The target was NADH-quinone oxidoreductase subunit C from Halobacteroidaceae, possibly just one domain of it.

Target sequence: MEVELLKDQITDSSLEVKPDDLIQVMKILKSDSELAFNYLSNLTAVDYEDYFEVVYHLTSLKYKNLLEVRVRIDYQDPTITSVVDIWSSADWQEREVYDLFGINFSNHPNLKRILLTEDFVGHPLRKDYEM

Starting minibinder: NALKKEKERNYKRLKEQYDRAKKFLEFMRKKIDDSDSDDDDSSVLRKQYRKMRKFAKRLASILKEAKRFLRRR

This is the structural model for those sequences.
């Protein structure tokens, strides 16, 4: 992915990224000297019933810029590559999303429930979860 | 303007997530109230409730800050 093409894709401090491009894009967002998004402030997910959207909020402390990165993933087999190797604060945030939504973060070093017990059945923030 | 639009989208996402978390907490509280307070299953349920409550409080704090930002001009 070329850096200048990536910068052109940012609209309203937001960027939609395909799952296959995520790690390459996130590395550029952190390491490029004009972007320098060195802090992952929030990681969450939205259940749109037909798909999930994983949402990352990035901060460049150098430029005081905010960026939202959004990734659509399949609802039936929701998997996305972990960004723990890029921002260590993703470790516990990915575990929360896994716990509550059932989204799998591939290559996460210890993807286990962090709020609910391991034997808890289901993912309570999914729209199809029966209370 | 771009920053404000990002904050509005984030607020709506977090608000929906918070509302669902609150519904789940109410469900858990009902299960706790219906359970024997002295058994091990009740103790596990209360621990999970406290962890979910902390998660919901963190969402509420983020929502409060985002709302303050959206009201500033």
């Amino acid at each position: 992915m070329e850096v200048e093409l990536l910068k052109d894709q940012i609209t309203d401090s937001s960027l939609e990224v395909k799952p296959d491009d995520l790690i390459q894009v996130m590395k550029i967002l952190k390491s490029d000297s004009e972007l320098a998004f060195n802090y992952l402030s929030n990681l969450t997910a939205v259940d749109y019933e037909d798909y999930f959207e994983v949402v990352y909020h990035l901060t460049s402390l150098k430029y005081k810029n905010l960026l939202e990165v959004r990734v659509r993933i399949d609802y039936q087999d929701p998997t996305i590559t972990s960004v723990v190797d890029i921002w260590s604060s993703a470790d516990w945030q990915e575990r929360e999303v896994y716990d509550l939504f059932g989204i799998n973060f591939s290559n996460h070093p210890n993807l286990k429930r962090i709020l609910l017990t391991e034997d808890f059945v289901g993912h309570p923030l999914r729209k199809d979860y029966e209370m | 303007n771009a920053l404000k639009k990002e904050k509005e989208r984030n607020y709506k996402r977090l608000k929906e997530q918070y509302d669902r978390a609150k519904k789940f907490l109410e469900f858990m509280r009902k299960k706790i109230d219906d359970s024997d307070s002295d058994d091990d299953d009740s103790s596990v349920l209360r621990k999970q409730y406290r962890k979910m409550r902390k998660f919901a409080k963190r969402l509420a704090s983020i929502l409060k800050e985002a709302k303050r930002f959206l009201r500033r001009r």

All structures and binding outcomes here were predicted by computer, and none was measured.

## Step 1: K5A, R13A, R20K

All these mutations were in the binder's first helix. Lys5 grazed target Asp12. Arg13 lay on target Val46 and Val55 and formed salt bridges with Glu53 and Glu68, close to the like-charged Arg70. Arg20 rested on target Leu125 and Lys127 and hydrogen-bonded to the backbone of Leu125 and Arg126.

With these adopted, the binder was predicted to bind about as before, so the starting sequence remained the working design. In a shifted pose, Ala5 made no lasting contact, Ala13 met target Tyr48, and Lys20 kept only the Leu125 packing. The Arg13 salt bridges may have been dispensable, or gains and losses may have cancelled.

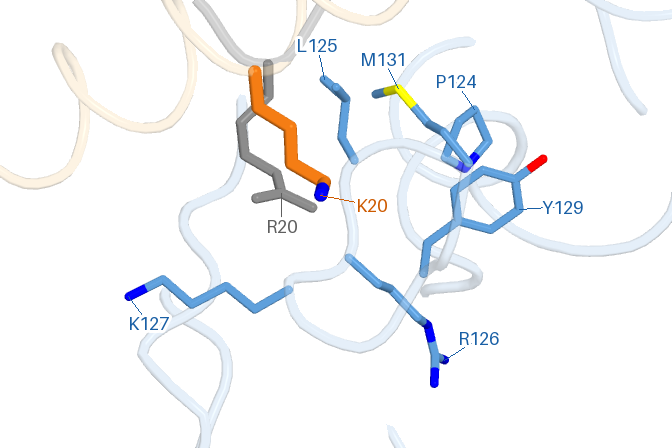
R20K near target Leu125, Arg126 and Lys127, with the old side chain gray, the new one orange and target residues blue. Only one of the repeated predictions is pictured each time, with dashes for its possible hydrogen bonds; only those that persist from model to model count as bonds in the text.

## Step 2: A2R, K23E, I62V

In the first helix, Ala2 sat against target Asp12 and Lys23 against Met131. Ile62, in the second helix, just reached target Asn42.

The predicted effect on binding was detrimental, and the mutations were dropped. Arg2 found no stable partner, Glu23 still touched Met131, and Val62 settled against Asn42. The binder moved and its Arg13 lost its salt bridges, but no single mutation could be blamed.

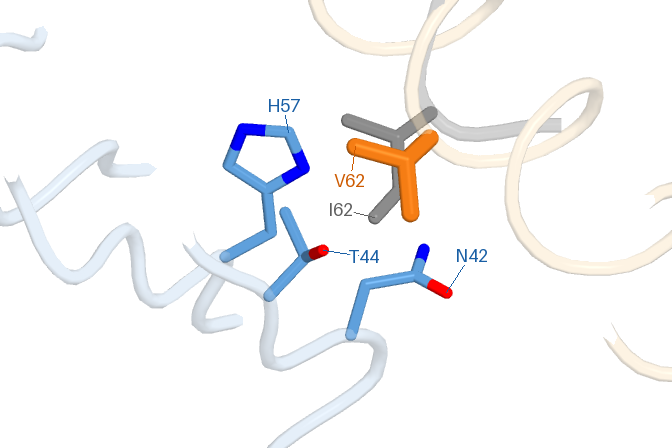
I62V near target Asn42, Thr44 and His57, with the old binder overlaid on the new pose.

## Step 3: F69V

Next came Phe69, late in the second helix, which had no consistent contact with the target.

Valine there hurt predicted binding and was not kept. It made no contact either, yet the pose changed and binder Gln17 lost its hydrogen bond to target Thr44. Direct contacts did not explain this, though valine's poor helix propensity might have mattered.

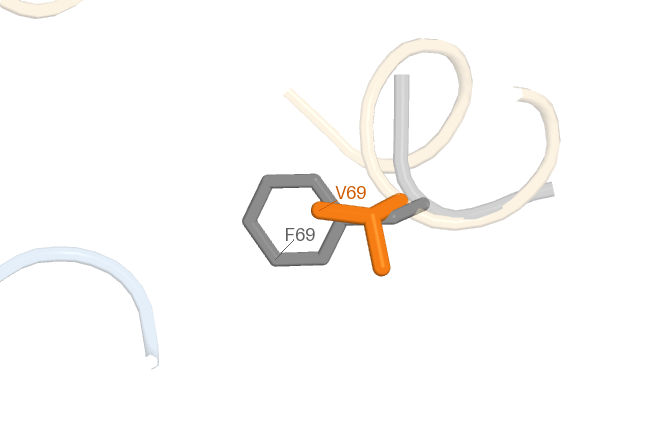
F69V, with the old binder overlaid on the new pose and no target residue near enough to draw.

## Step 4: L3R

Consider Leu3, which packed against target Leu66 at the start of the first helix.

Arginine worsened modelled binding, so leucine stayed. Arg3 lay against target Thr11 instead, and in the altered pose binder Met52 came off target Leu116. Giving up a hydrophobic leucine pairing probably loosened this end of the helix.

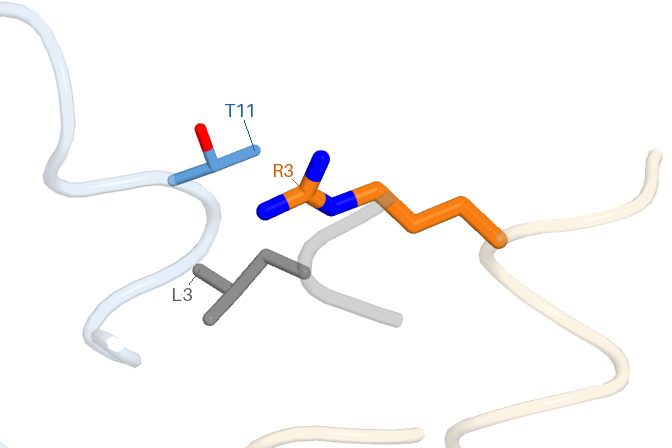
L3R beside target Thr11, with the old binder overlaid on the new pose.

## Step 5: F24H

Binder Phe24, in the first helix, nestled among target Leu116, Phe120, Pro124, Tyr129 and Met131, all loop residues.

With histidine, predicted binding was far down against the working design, and the mutation was discarded. The complex could not be modelled reliably, so there were no new contacts to read. A smaller, polar ring was presumably a poor match for this greasy pocket.

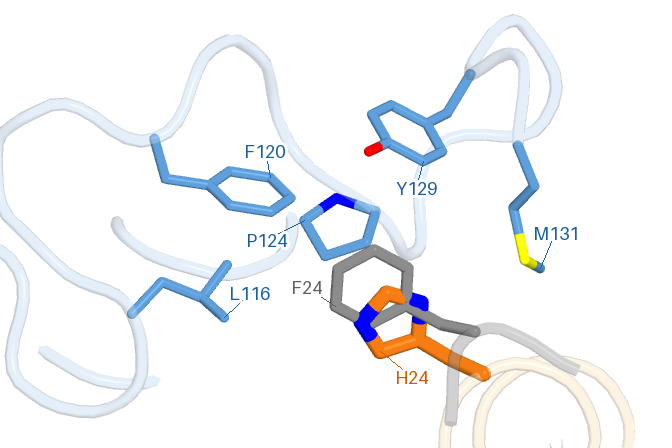
F24H with target Leu116, Phe120, Pro124, Tyr129 and Met131.

## Step 6: Q17N

Gln17, midway along the first helix, hydrogen-bonded to target Thr44 and the Ala45 backbone while touching Phe101 and Leu125.

Once asparagine was in place, the binder was predicted to bind much more tightly, and this became the working design. Asn17 retained the hydrogen bonds and the Leu125 contact but no longer reached Phe101. Binder Arg13 also lost its bridge to target Glu53, and Arg20 its bond to the Leu125 backbone. Added contacts therefore did not explain the gain. Perhaps the shorter amide made the same bonds with less strain or less loss of flexibility.

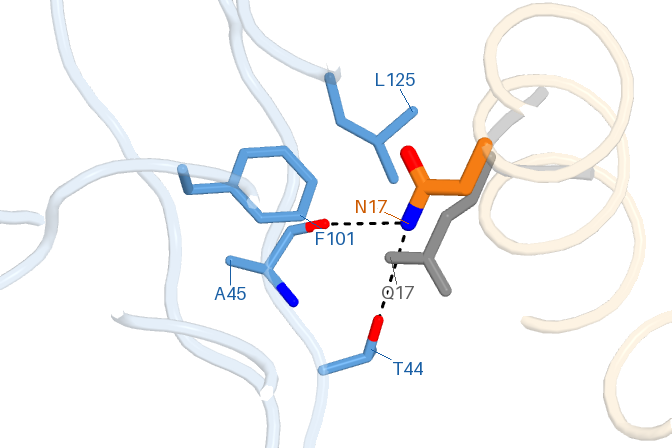
Q17N with target Thr44, Ala45, Phe101 and Leu125.

## Step 7: R13E, R20L, K51L

Binder Arg13 now lay on target Val46 and Val55 and paired with Glu68. Arg20 touched target Leu125 and Lys127 and bonded to the Arg126 backbone, while Lys51, in the second helix, leaned on Leu115.

The effect on computed binding was strongly unfavorable, and none was retained. Glu13 lay on Val46 and Tyr48 and paired with Lys127, Leu20 only skimmed Leu125 and Met131, and Leu51 stayed on Leu115. The pose shifted, and binder Arg9 lost its hold on target Asp12 and Glu68. Reversing a charge beside Glu68 and removing a hydrogen-bond donor at 20 were both plausible causes.

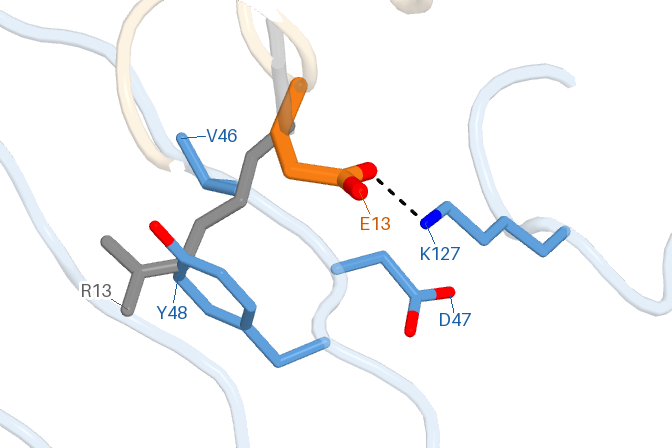
R13E near target Val46, Asp47, Tyr48 and Lys127, with the old binder overlaid on the new pose.

## Step 8: A2T, R9Q, R13Y

These were all early in the first helix. Ala2 touched target Asp12, Arg9 bonded to that residue's backbone and paired with Glu68, and Arg13 covered Val46 and Val55 while also pairing with Glu68.

The set badly hurt predicted binding and was rejected. Thr2 lost contact, Gln9 only brushed target Tyr48, and Tyr13 lay on Val46 and Tyr48 in a displaced pose. Neither neutral replacement could form a salt bridge to Glu68, which may have contributed.

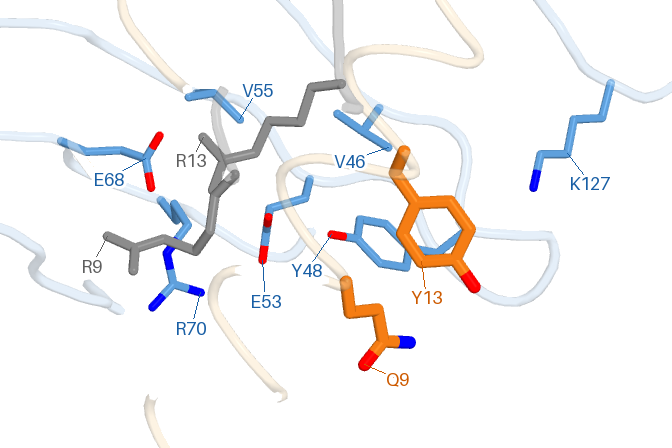
R13Y and R9Q with target Val46, Tyr48, Glu53, Val55, Glu68, Arg70 and Lys127.

## Step 9: R13G

Consider Arg13 alone, with its stem on target Val46 and Val55 and its charge between Glu68 and Arg70.

Glycine left predicted binding roughly unchanged, and the working design kept arginine. Gly13 hardly touched Val46 and Tyr48. The pose moved, binder Arg9 lost its bonds, and binder Lys7 picked up the target Asp12 backbone. As in step 1, a tiny residue was tolerated here, possibly because it let the helix resettle.

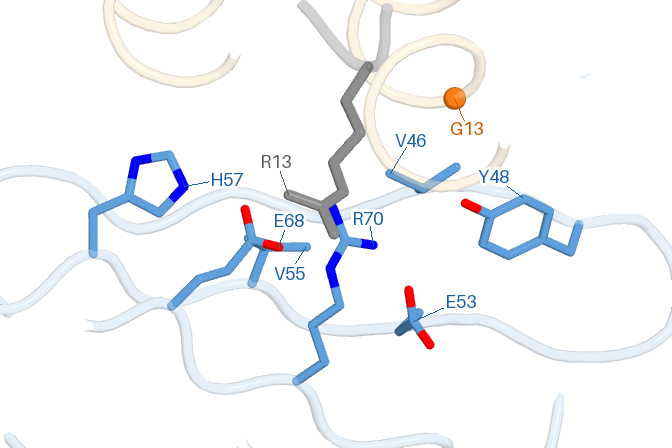
R13G with target Val46, Tyr48, Val55 and Glu68 among its neighbors.

## Step 10: R9N

Binder Arg9 linked the target's Asp12 backbone to Glu68 on a strand.

With asparagine, modelled binding fell below the working design, so it was set aside. Asn9 held no steady contact, and as the binder shifted, its Glu6 lost a hydrogen bond to target His57 and its Arg13 left Val55 and Glu68. Arginine's reach and charge probably helped here, although step 9 showed that its bonds could be lost without a net cost.

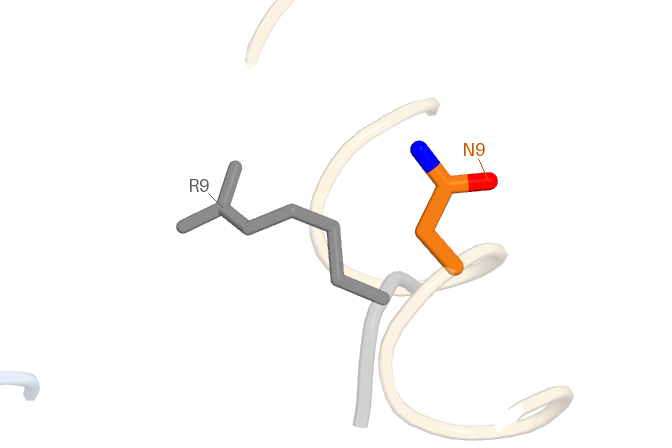
R9N, with the old binder overlaid on the new pose and no target residue within drawing range.

## Step 11: R9G, F24W, K51R

Binder Arg9 held target Asp12 and Glu68, Phe24 filled the pocket around Phe120, and Lys51 rested on Leu115.

Once these were introduced, the binder was expected to bind far more loosely, and they were dropped. Gly9 lost contact, while Trp24 and Arg51 kept their predecessors' partners. Binder Met52, however, came off target Leu115 and Leu116. The bulkier indole may have crowded that region, but the loss of Arg9, already costly alone, confounded the result.

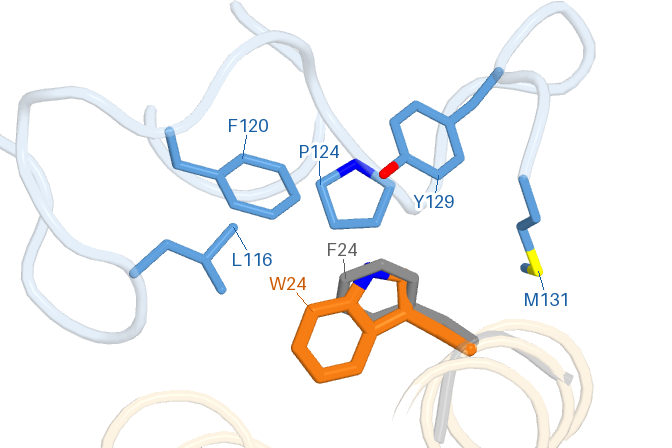
F24W with target Leu116, Phe120, Pro124, Tyr129 and Met131.

## Step 12: R20F

Binder Arg20 ran along target Leu125 and Lys127 and donated a hydrogen bond to the Arg126 backbone.

The predicted effect of phenylalanine was severely detrimental, and it was not carried forward. Phe20 packed on Pro124, Leu125, Tyr129 and Met131, but the pose changed and binder Lys23 lost Met131. Extra hydrophobic contact evidently did not suffice. This loop seemed to suit a flexible, positively charged side chain able to reach its backbone carbonyls.

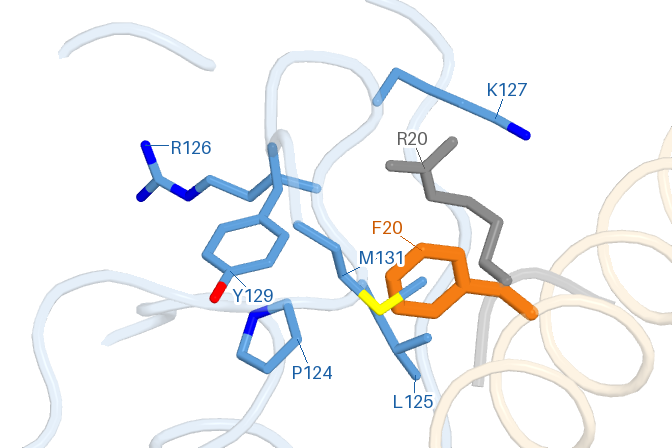
R20F beside target Pro124, Leu125, Arg126, Lys127, Tyr129 and Met131.

## Step 13: F24L

Back to binder Phe24, which spanned target Leu116, Phe120, Pro124, Tyr129 and Met131.

Leucine hurt computed binding greatly, so phenylalanine remained. Leu24 reached only Pro124 and Met131, losing Leu116 and the aromatic partners. Together with the histidine result, this suggested that the pocket needed a ring's size and shape as well as hydrophobicity.

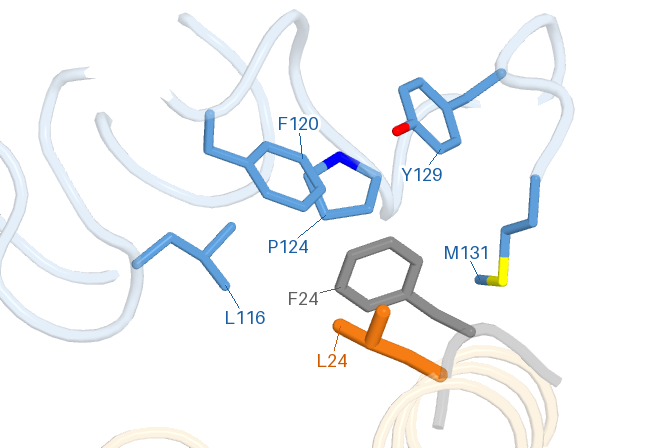
F24L with target Leu116, Phe120, Pro124, Tyr129 and Met131.

## Step 14: N10R, L14T, R20K

Consider this group in the first helix. Asn10 was by now only grazing target His57, Leu14 skimmed Thr44, and Arg20 lay on Leu125 and Lys127, bonded to the Arg126 backbone.

The combination improved predicted binding and became the working design. Arg10 packed on His57, Thr14 made no regular contact, and Lys20 both packed on Leu125 and bonded to its backbone. Binder Arg13 also regained its salt bridge to target Glu53. Longer reach at 10 and a better-placed donor at 20 may have helped, but neither was tested alone.

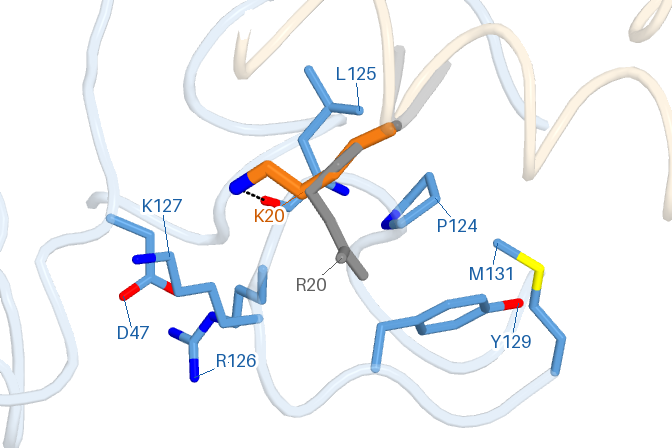
R20K near target Asp47, Leu125, Arg126 and Lys127.

## Step 15: L59F

Leu59, in the binder's second helix, had no persistent target contact.

With phenylalanine, predicted binding was sharply down, and the working design stood. Phe59 just reached target Thr44, while the binder moved and its Ala2 and Lys5 left target Asp12. That marginal new contact explained little. The larger ring may have disturbed packing between the binder's own helices.

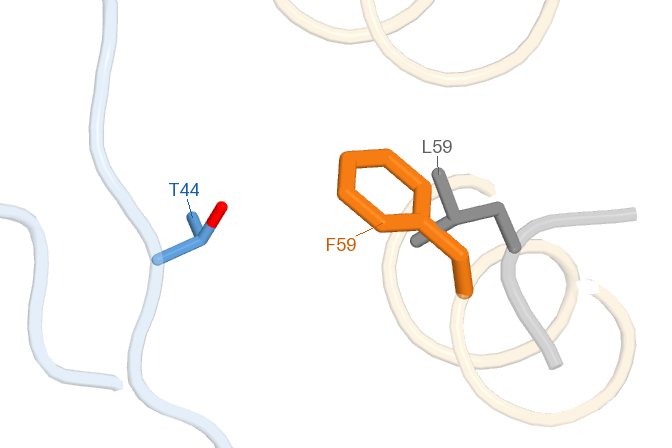
L59F beside target Thr44.

## Step 16: R13K

Binder Arg13 again covered target Val46 and Val55 and bridged Glu53 and Glu68.

Once lysine replaced it, the binder was predicted to bind much more weakly, so arginine stayed. Lys13 lay on Val46 and Tyr48, without the salt bridges and near the like-charged target Lys127. Binder Lys20 also lost its backbone bond to target Leu125. Since glycine had been tolerated in the previous working design, a misplaced side chain seemed a likelier cause than the missing bridges alone.

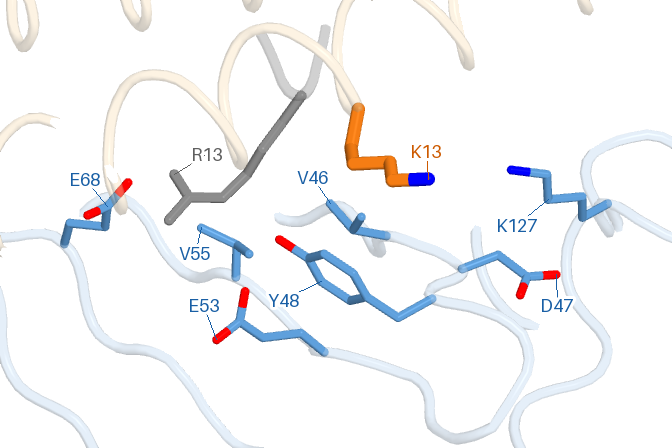
R13K with target Val46, Tyr48, Glu53, Glu68 and Lys127 among its neighbors.

## Step 17: A21R, F24Y, F55M

Binder Ala21 lightly touched target Leu125, and Phe24 occupied its loop pocket. Phe55, in the second helix, packed against target Glu96, Leu100, Leu115 and Leu125.

The effect on modelled binding was very unfavorable, and the mutations were discarded. No trustworthy pose emerged. A bulky charge at 21, a buried hydroxyl at 24 or the lost ring at 55 could each have disrupted this hydrophobic region.

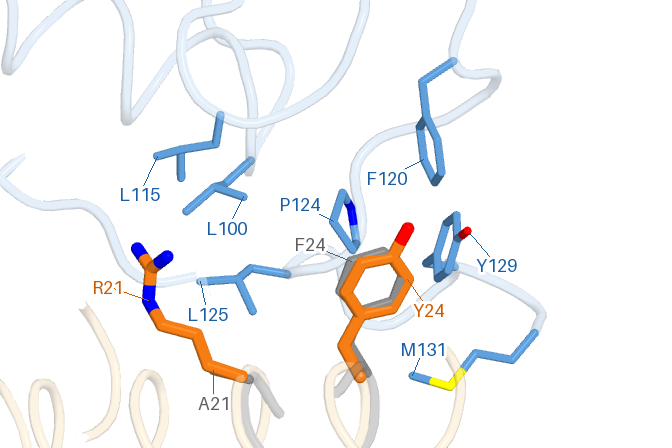
F24Y and A21R near target Leu100, Leu115, Phe120, Leu125 and Tyr129, with the variant overlaid on the earlier design's pose.

## What the predictions favored

The best design came from step 14 and carried N10R, L14T, Q17N and R20K. It had a confidently modelled interface and was predicted to bind far better than the start.

Final sequence: NALKKEKERRYKRTKENYDKAKKFLEFMRKKIDDSDSDDDDSSVLRKQYRKMRKFAKRLASILKEAKRFLRRR

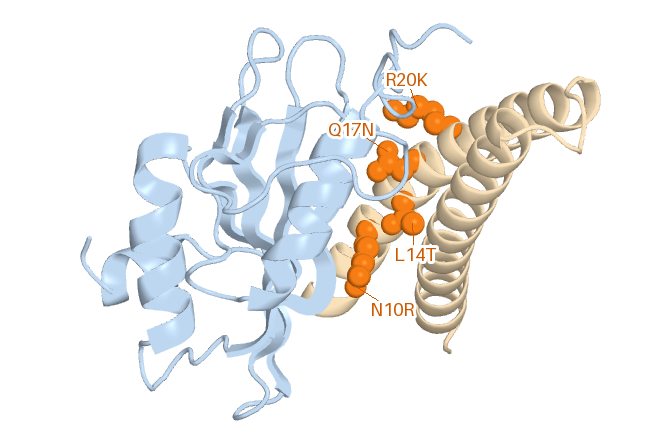
The final complex, with the target pale blue, the binder pale orange and the mutated side chains as orange spheres.

The predictions favored phenylalanine at binder position 24, filling the target's hydrophobic loop pocket. Nearby, binder Met52 and Phe55 covered target Leu100 and Leu115, and Arg58 paired with Glu96, though none of these was tested alone. The clearest gain came from a short amide, Asn17, bonded to the target's Ala45 backbone.

Position 20 did best with lysine or arginine against the backbone around target Leu125. Toward the binder's N-terminus, the models preferred hydrophobic Leu3 and long, positive Arg9 facing target Asp12 and Glu68. Arg10 on target His57 was supported only as part of a group. Position 13 accepted arginine or a tiny residue, but not lysine, and variants carrying glutamate or tyrosine there also fared poorly.

The predictions argued against smaller or more polar residues at 24, hydrophobic ones at 20, and shortening Arg9. They also disfavored L59F and F69V, even though those positions had no steady contact with the target to begin with.